# Interface mutations in an antibody Fv designed against a bacterial 2Fe-2S iron-sulfur cluster binding domain-containing protein

Target sequence: MSTLRFKPSGKVLDVPKGTLLIDAIRSAGLPIASACGDELVCAKCGVRVLEGRVTRESPVERDTKRRNRVPPELRLACALRVHNDLIISADYWGSDS

Starting Fv sequences: VH: QVQLKESGPGLVAPSQSLSITCTVSGFSSPLVFDNWVRQPPGKGLEWLGMIKYDGDKYYNSALKSRLSISKDNSKSQVFLKMNSLHTDDTARYYCARLDSEGVSYWGQGTTLTVSS VL: DIQMTQSPASLSASVGETVTITCRASGNVDDDLAWYQQKQGKSPQLLVYYASKLADGVPSRFSGSGSGTQYSLKINSLQPEDFGSYYCQHYDDTSWTFGGGTKLEIK

Here is the predicted structure of the unmutated complex.
């Protein structure tokens, strides 16, 4: 299990290791754009990893971000799996709900 | 678990066309590159081409004129077509998927023999 | 176009020995480099990706190293199941390139 902490809401969620980050965010009830079923899925799912170790961007994630002009500091929630405890934020998350 | 499985004709005459299907299961993210690789008997691995999540395609330049890669996302299938077969195309054909974390997943391969 | 030169093409070694296989890229591959093991009649099995990250389930006697254009796979204390063929591979967003392979045989 790995613990996710979401800012600014303060929500906390425990998920199995290997859980796709976008699925964990949806389980927490947080808004996240775009289903991962489209051809350019998750280009609008950018998040900030504030703390915790994540995998290096693969050619797949890098190509997707480049095509969609996603800022380099963001990671795509549909491209990351949760392997460690993380603190995550997104510019489009409001105050607590 | 993630599984890839190739299905093809086994034996084909020279000058005819090859069609191979790769069926993928157990994979939840669409952010992938799907690749085709072949291996002639006793020889090394040769990359044939790639289809990206958005449908863009790239081919081995030496074989580009004979290759076509496509996919059907609704069936989780990737297709390889190769025209104008020659006996040198005898090989084991693999599909392989590169995920967003940089891990590759391989099928067991399917053998194509090109013979009169 | 990146080309991968793998050496040696074949290698004989005894159980318990340590071996090193090398791969040279024609240009900087920025650690987007993988190593595979392939046993006779089987599909390639991922050993290492990102030059040095061990794939799940791969024994710790395998290790990858290098950067830029020079990469190595090291196998410590060879076991009988380690004999077979090994390939390096560069992977990027437009192509894959394999090294020529190394056949590791029992001495």
């Amino acid at each position: 299990m790995s613990t996710l902490r979401f800012k600014p809401s303060g929500k906390v969620l425990d998920v199995p290791k290997g859980t796709l980050l976008i699925d964990a965010i949806r389980s927490a009830g947080l808004p996240i754009a775009s289903a991962c079923g489209d051809e350019l899925v998750c280009a609008k799912c950018g998040v900030r990893v504030l703390e915790g170790r994540v995998t290096r961007e693969s050619p797949v994630e890098r190509d997707t971000k480049r095509r969609n002009r996603v800022p380099p500091e963001l990671r795509l929630a549909c491209a990351l799996r949760v392997h460690n405890d993380l603190i995550i934020s997104a510019d489009y998350w409001g105050s607590d709900s | 678990q993630v599984q890839l499985k190739e299905s093809g004709p086994g034996l084909v005459a020279p000058s005819q066309s090859l069609s191979i299907t790769c069926t993928v299961s157990g994979f939840s993210s669409p952010l992938v590159f799907d690749n085709w690789v072949r291996q002639p008997p006793g020889k090394g691995l040769e990359w044939l081409g790639m289809i990206k999540y958005d449908g863009d395609k790239y081919y081995n330049s030496a074989l580009k004129s004979r290759l076509s890669i496509s996919k059907d996302n609704s069936k989780s299938q990737v297709f390889l077509k190769m025209n104008s077969l020659h006996t040198d195309d005898t090989a084991r054909y693999y599909c392989a998927r590169l995920d967003s974390e940089g891990v590759s997943y391989w099928g067991q391969g399917t053998t194509l023999t090109v013979s009169s | 176009d990146i080309q991968m030169t793998q050496s040696p093409a074949s290698l004989s070694a005894s159980v318990g020995e340590t071996v090193t296989i090398t791969c040279r890229a024609s240009g900087n591959v920025d650690d987007d480099l993988a190593w595979y093991q392939q046993k006779q009649g089987k599909s390639p099995q991922l050993l290492v990706y990102y030059a040095s990250k061990l794939a799940d389930g791969v024994p710790s006697r395998f290790s990858g190293s290098g950067s830029g254009t020079q990469y190595s796979l090291k196998i410590n204390s060879l076991q009988p199941e380690d004999f077979g063929s090994y390939y390096c591979q560069h992977y990027d967003d437009t192509s894959w390139t394999f090294g020529g392979g190394t056949k590791l045989e029992i001495k």

The site centred on a helix running from target P59 to R67, with the preceding T55–S58 loop and a nearby patch around C78, A79 and R81. Hydrophobic Fv side chains covered target P59 and V60, while acidic ones paired with target R56, R62, R66 and R67.

All structures and effects on binding were computed with a model, and none was measured. Each mutant was built on and compared with the reference, the best design up to that point. Numbering is sequential along each chain.

## The target helix and its flanking arginines

Heavy-chain D54F/L98G scored far below the starting design. D54 had formed a salt bridge with target R67, and L98 had rested against target P59 and V60. The mutant could not be placed reliably, but removing both a charge pair and hydrophobic cover plausibly accounted for the result.

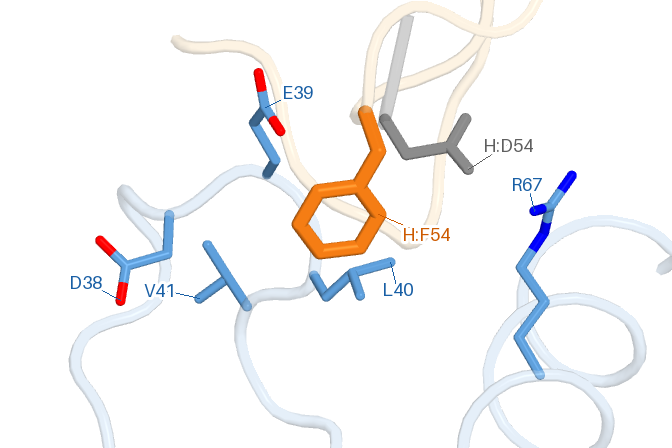
Heavy-chain D54F overlaid on the reference pose near target E39, L40 and R67, with the old side chain in gray, the new in orange and target residues in blue. Throughout, dashed lines are the polar contacts of just the one model drawn; the description keeps to bonds found in a majority of the models.

Heavy-chain E101Q with light-chain D32Y gave a predicted loss. Q101 kept contact with target R81 and bonded to the A79 backbone, but left target T55 and H83. Light-chain Y32 replaced salt bridges to target R56 and R62 with packing and hydrogen bonds in the same region. Heavy-chain Y53 and S100 also lost hydrogen bonds, and the cost could not be assigned to either mutation.

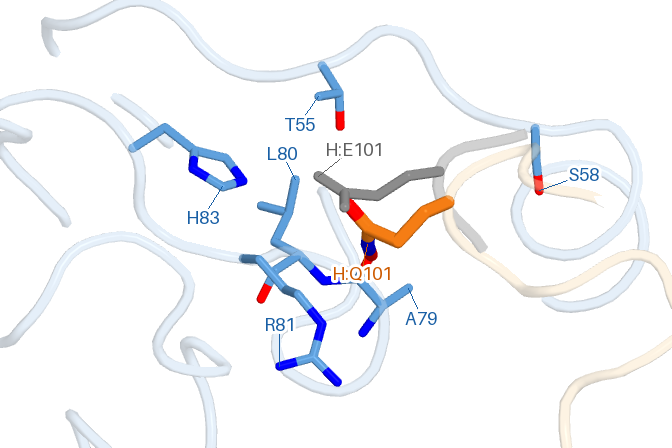
Heavy-chain E101Q beside target T55, A79, R81 and H83.

Predicted affinity fell sharply with heavy-chain V32L and light-chain D31V. The original residues had only grazed target V60 and R56, respectively, and the mutant had no dependable binding geometry. Such marginal contacts did not explain the drop.

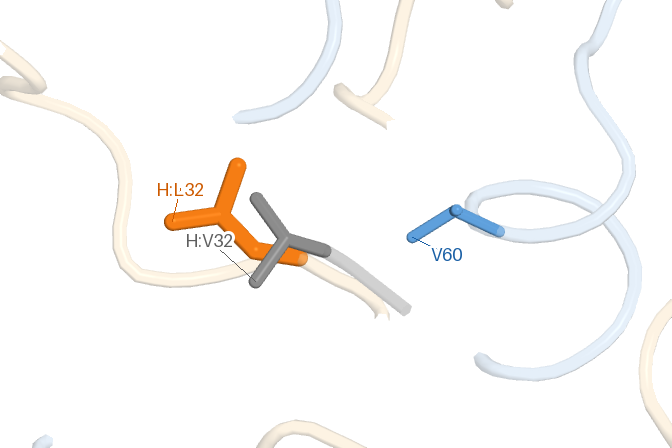
Heavy-chain V32L beside target V60.

The heavy-chain mutant S29N/V32T/D54S/L98E ranked far lower. S29 and V32 had been peripheral, whereas D54 had paired with target R67 and L98 had covered target P59 and V60. No trustworthy complex emerged, though burying a carboxylate against those nonpolar residues would be expected to carry a desolvation cost.

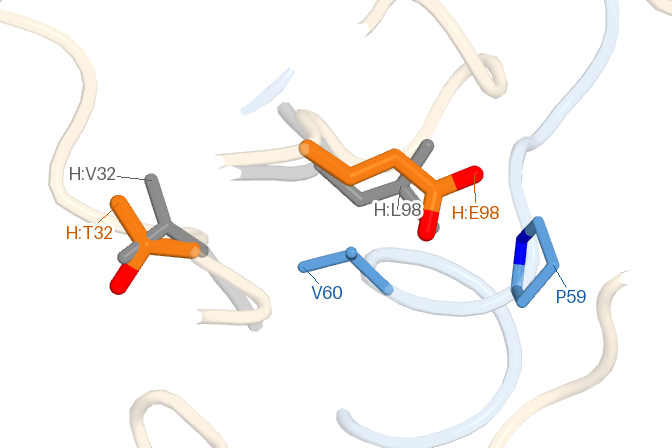
Heavy-chain V32T/L98E overlaid on the reference pose near target P59 and V60.

Heavy-chain S29N/V32T/D54S with light-chain D92S also produced a large predicted loss, and its placement was uncertain. Light-chain D92 had merely brushed target P59. Since heavy-chain L98 was intact here, the missing salt bridge from heavy-chain D54 to target R67 was a plausible shared cause, although it was not isolated.

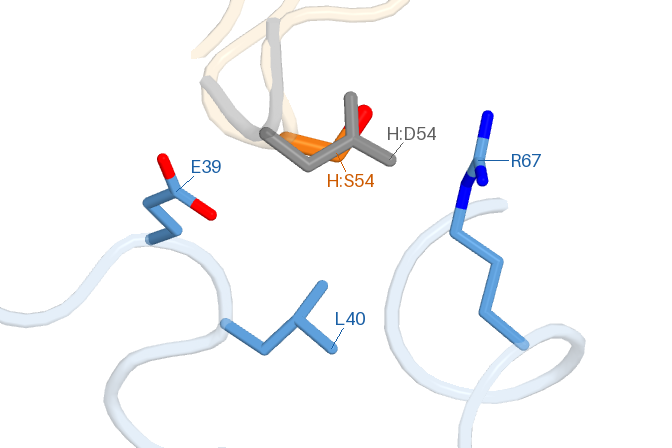
Heavy-chain D54S overlaid on the reference pose near target E39, L40 and R67.

## The light-chain face and the edge of CDR-H1

Heavy-chain P30I with light-chain D93S scored level with the reference. I30 reached target E39, where proline had only skirted target G37 and V41. Light-chain S93 gave up a salt bridge to target R66 but removed a like-charge approach to target D63, effects that may have cancelled.

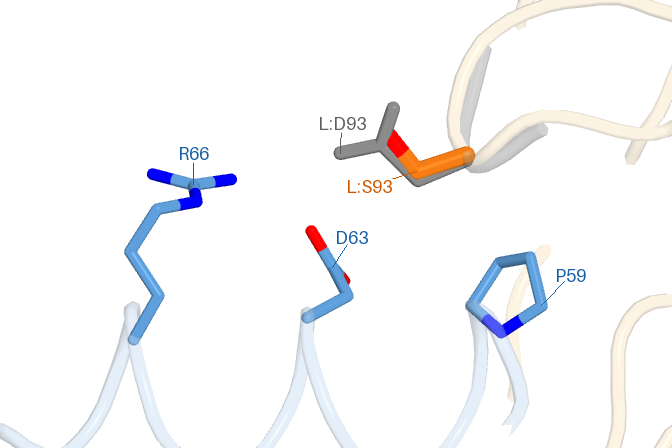
Light-chain D93S beside target P59, D63 and R66.

Light-chain D32R/Y91I ranked lower. I91 preserved the contact with target P59. R32 bonded to the target E57 backbone but forfeited the salt bridges to target R56 and R62 and set a positive charge beside the latter, making electrostatics the likelier explanation.

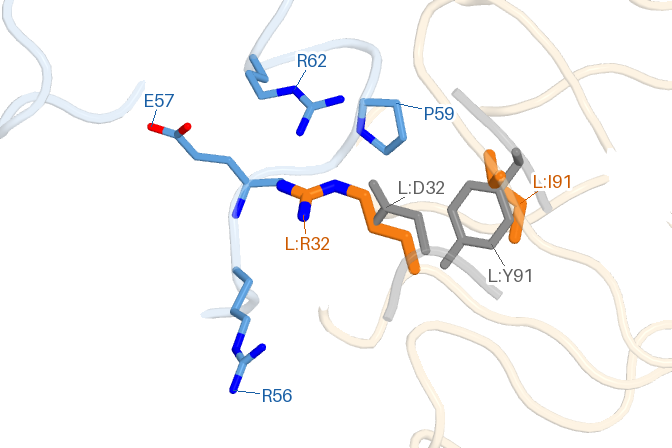
Light-chain D32R/Y91I beside target R56, E57, P59 and R62.

Heavy-chain S100G with light-chain D32S/Y50I/D92Y scored far below the reference and yielded no reliable pose. The mutations removed the heavy-chain S100 hydroxyl that had bonded to target A79, the light-chain D32 salt bridges, and the light-chain Y50 side chain that had hydrogen-bonded along the target R56–S58 backbone. Any of these could have contributed.

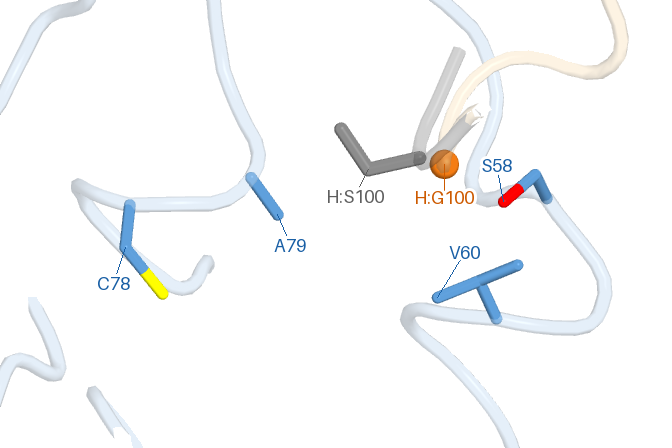
Heavy-chain S100G overlaid on the reference pose near target S58, V60, C78 and A79.

Heavy-chain P30M/D99M/G102E with light-chain D93R brought a large predicted loss. The heavy-chain positions had made only glancing contacts, while light-chain D93 had paired with target R66. Arginine there might have been repelled, but the complex was too uncertain to separate this from effects on loop shape.

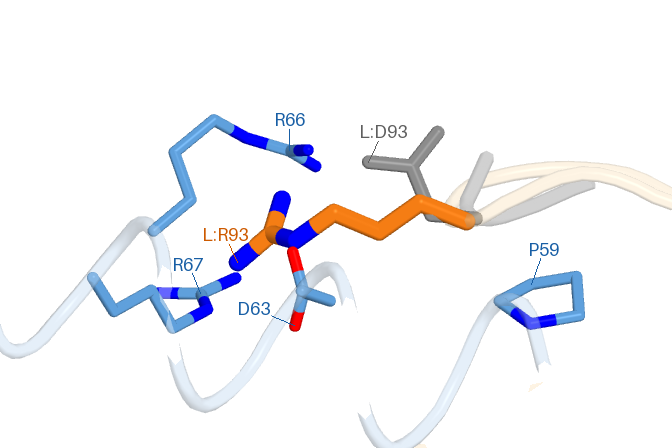
Light-chain D93R overlaid on the reference pose near target D63, R66 and R67.

With heavy-chain P30I and light-chain D32Y, predicted affinity rose, and this mutant replaced the starting design as the reference. In place of the aspartate's salt bridges, Y32 lay across target R56, S58, P59 and R62 and hydrogen-bonded to R62 and the E57 backbone. Light-chain D92 took up a salt bridge to target R62, and heavy-chain I30 settled against target G37 and E39. Tyrosine appeared to suit this mixed surface by supplying both a broad ring and a hydroxyl. Each mutation had appeared earlier without a gain, however, so the accompanying changes evidently mattered.

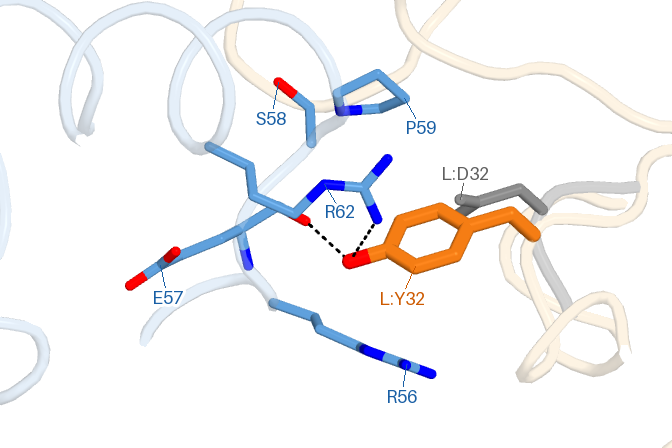
Light-chain D32Y beside target R56, E57, S58, P59 and R62.

## CDR-H3 and the polar rim

Heavy-chain K57T/S100V scored above the reference and was carried forward. V100 kept the main-chain hydrogen bond to target S58 and the contact with A79, while exchanging serine's bond to the A79 backbone for packing against target V60 and E61. Position 57 made no persistent contact as either residue. A better nonpolar fit by valine was therefore the more direct explanation, though it was not tested alone.

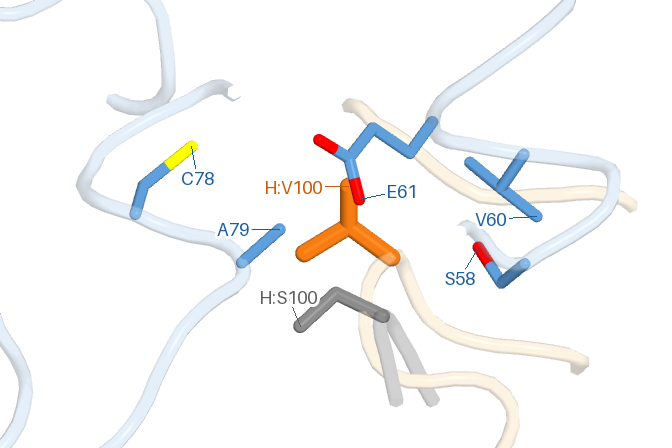
Heavy-chain S100V beside target S58, V60, E61, C78 and A79.

Heavy-chain D54Q with light-chain D93E left predicted affinity essentially unchanged and was not retained. Q54 still lay against target R67, with a hydrogen bond replacing the salt bridge. Light-chain E93 paired with target R62 instead of R66 and touched P59. Both positions seemed to tolerate a different polar link to an arginine.

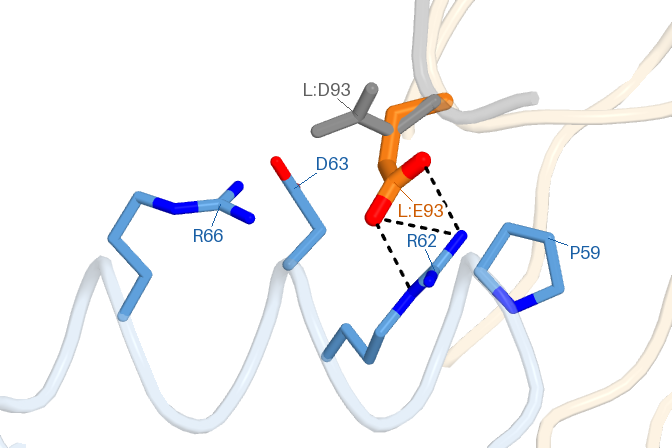
Light-chain D93E beside target P59, R62, D63 and R66.

Heavy-chain S104M with light-chain V29I/S52D/K53N ranked higher and became the reference. Only light-chain K53 had made steady contact, with target T55, and asparagine largely withdrew from it. Heavy-chain I30 picked up contact with target G37, but the contacts offered no clear explanation for the predicted gain.

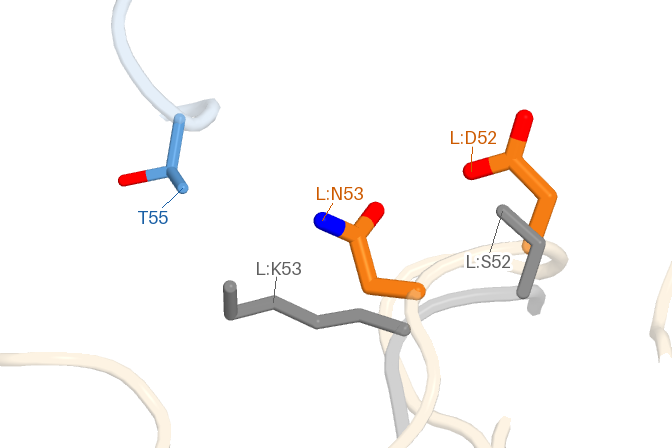
Light-chain S52D/K53N beside target T55.

Predicted affinity fell with heavy-chain E101D and light-chain Y91N. The shorter D101 kept the salt bridge to target R81 but no longer lay along that residue, and N91 scarcely reached target P59, which tyrosine had covered. Reduced packing at either position may have been responsible.

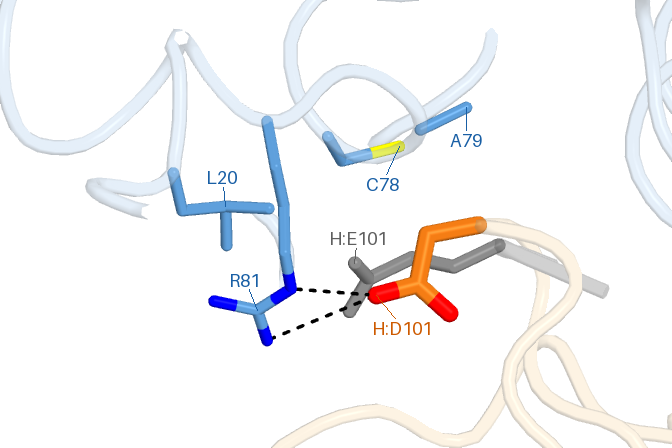
Heavy-chain E101D beside target L20, C78, A79 and R81.

## The surface around target P59 and V60

Heavy-chain F33S/D54I ranked far lower. The F33 ring had spanned target P59, V60 and D63, whereas serine made only faint contact with V60. I54 still touched target R67 but could form no polar bond with it. The loss of aromatic cover, of the salt bridge, or of both probably drove the decline.

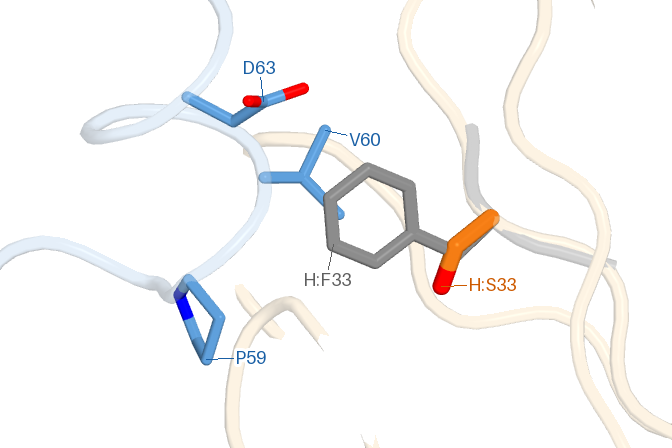
Heavy-chain F33S beside target P59, V60 and D63.

Heavy-chain I30P/T57K/V100S with light-chain Y32D, which restored the starting residues at these positions, scored far below the reference. Heavy-chain P30 lost target G37, and S100 recovered its bond to the target A79 backbone but left V60, E61 and C78. Light-chain D32 paired with target R62 but abandoned E57, S58 and P59. The restored polar bonds apparently did not make up for the lost packing.

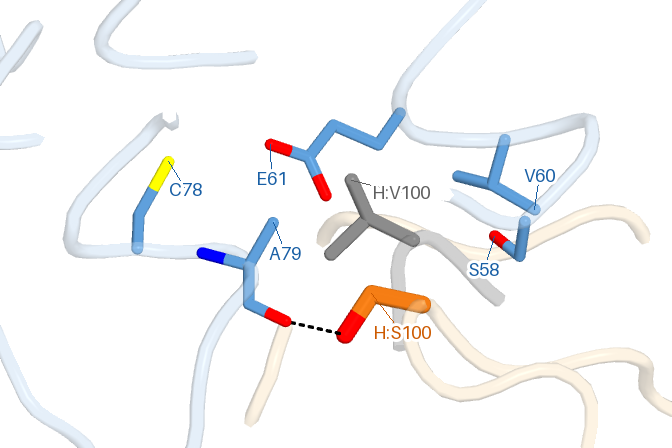
Heavy-chain V100S beside target S58, V60, E61, C78 and A79.

Heavy-chain V100D with light-chain Y32D likewise gave a large predicted loss. Both aspartates formed salt bridges, D100 with target R81 and D32 with target R56 and R62. However, valine's packing against target V60, E61 and C78 disappeared, as did tyrosine's against target S58 and P59. Surface fit thus seemed to outweigh charge pairing at this pair of positions.

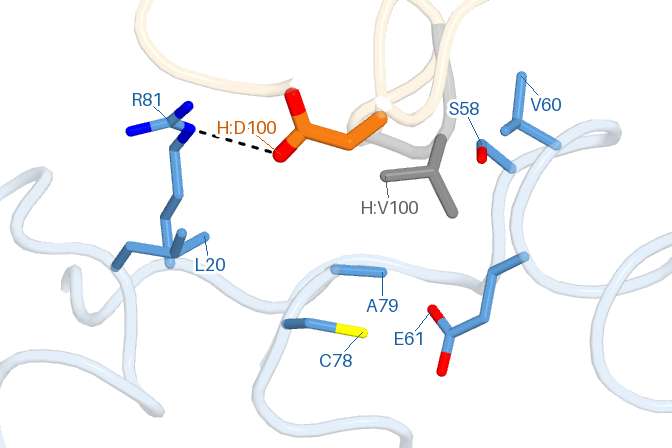
Heavy-chain V100D beside target V60, E61, C78, A79 and R81.

## The whole interface

The best design carried heavy-chain P30I/K57T/S100V/S104M and light-chain V29I/D32Y/S52D/K53N. It ranked far higher than the starting design, and its interface was predicted with confidence.

Final Fv sequences: VH: QVQLKESGPGLVAPSQSLSITCTVSGFSSILVFDNWVRQPPGKGLEWLGMIKYDGDTYYNSALKSRLSISKDNSKSQVFLKMNSLHTDDTARYYCARLDVEGVMYWGQGTTLTVSS VL: DIQMTQSPASLSASVGETVTITCRASGNIDDYLAWYQQKQGKSPQLLVYYADNLADGVPSRFSGSGSGTQYSLKINSLQPEDFGSYYCQHYDDTSWTFGGGTKLEIK

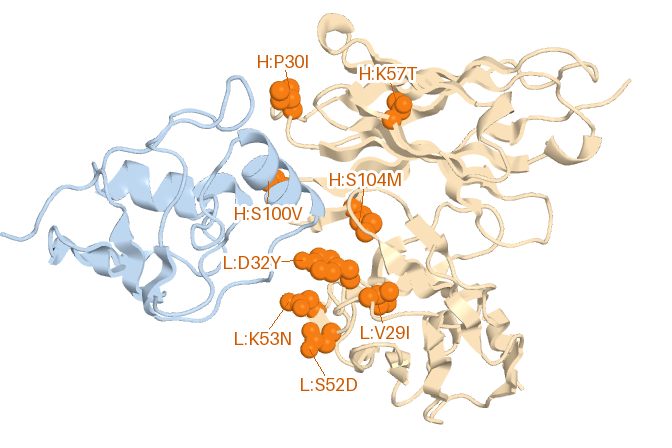
The final complex, with the target in pale blue, the Fv in pale orange and side chains that differ from the start as orange spheres.

Although no mutation was tested alone, the predictions together favored hydrophobic and aromatic cover over target P59 and V60, supplied by heavy-chain F33 and L98 and light-chain Y91. They preferred a compact nonpolar residue such as valine at heavy-chain 100, between target V60 and A79, and tyrosines at light-chain 32 and 50, which covered the target R56–S58 loop while bonding to its backbone.

Around this centre, the favored design kept heavy-chain K52 and Y53 bonded to target D63, and glutamate at heavy-chain 101 against target R81. Heavy-chain 54 appeared to need a side chain able to bond with target R67, either aspartate or glutamine, while light-chain 93 accepted aspartate, glutamate or serine. The predictions disfavored shrinking the central hydrophobic residues, placing positive charge beside the target's arginines, and introducing acidic residues into the packed centre, even where they formed salt bridges.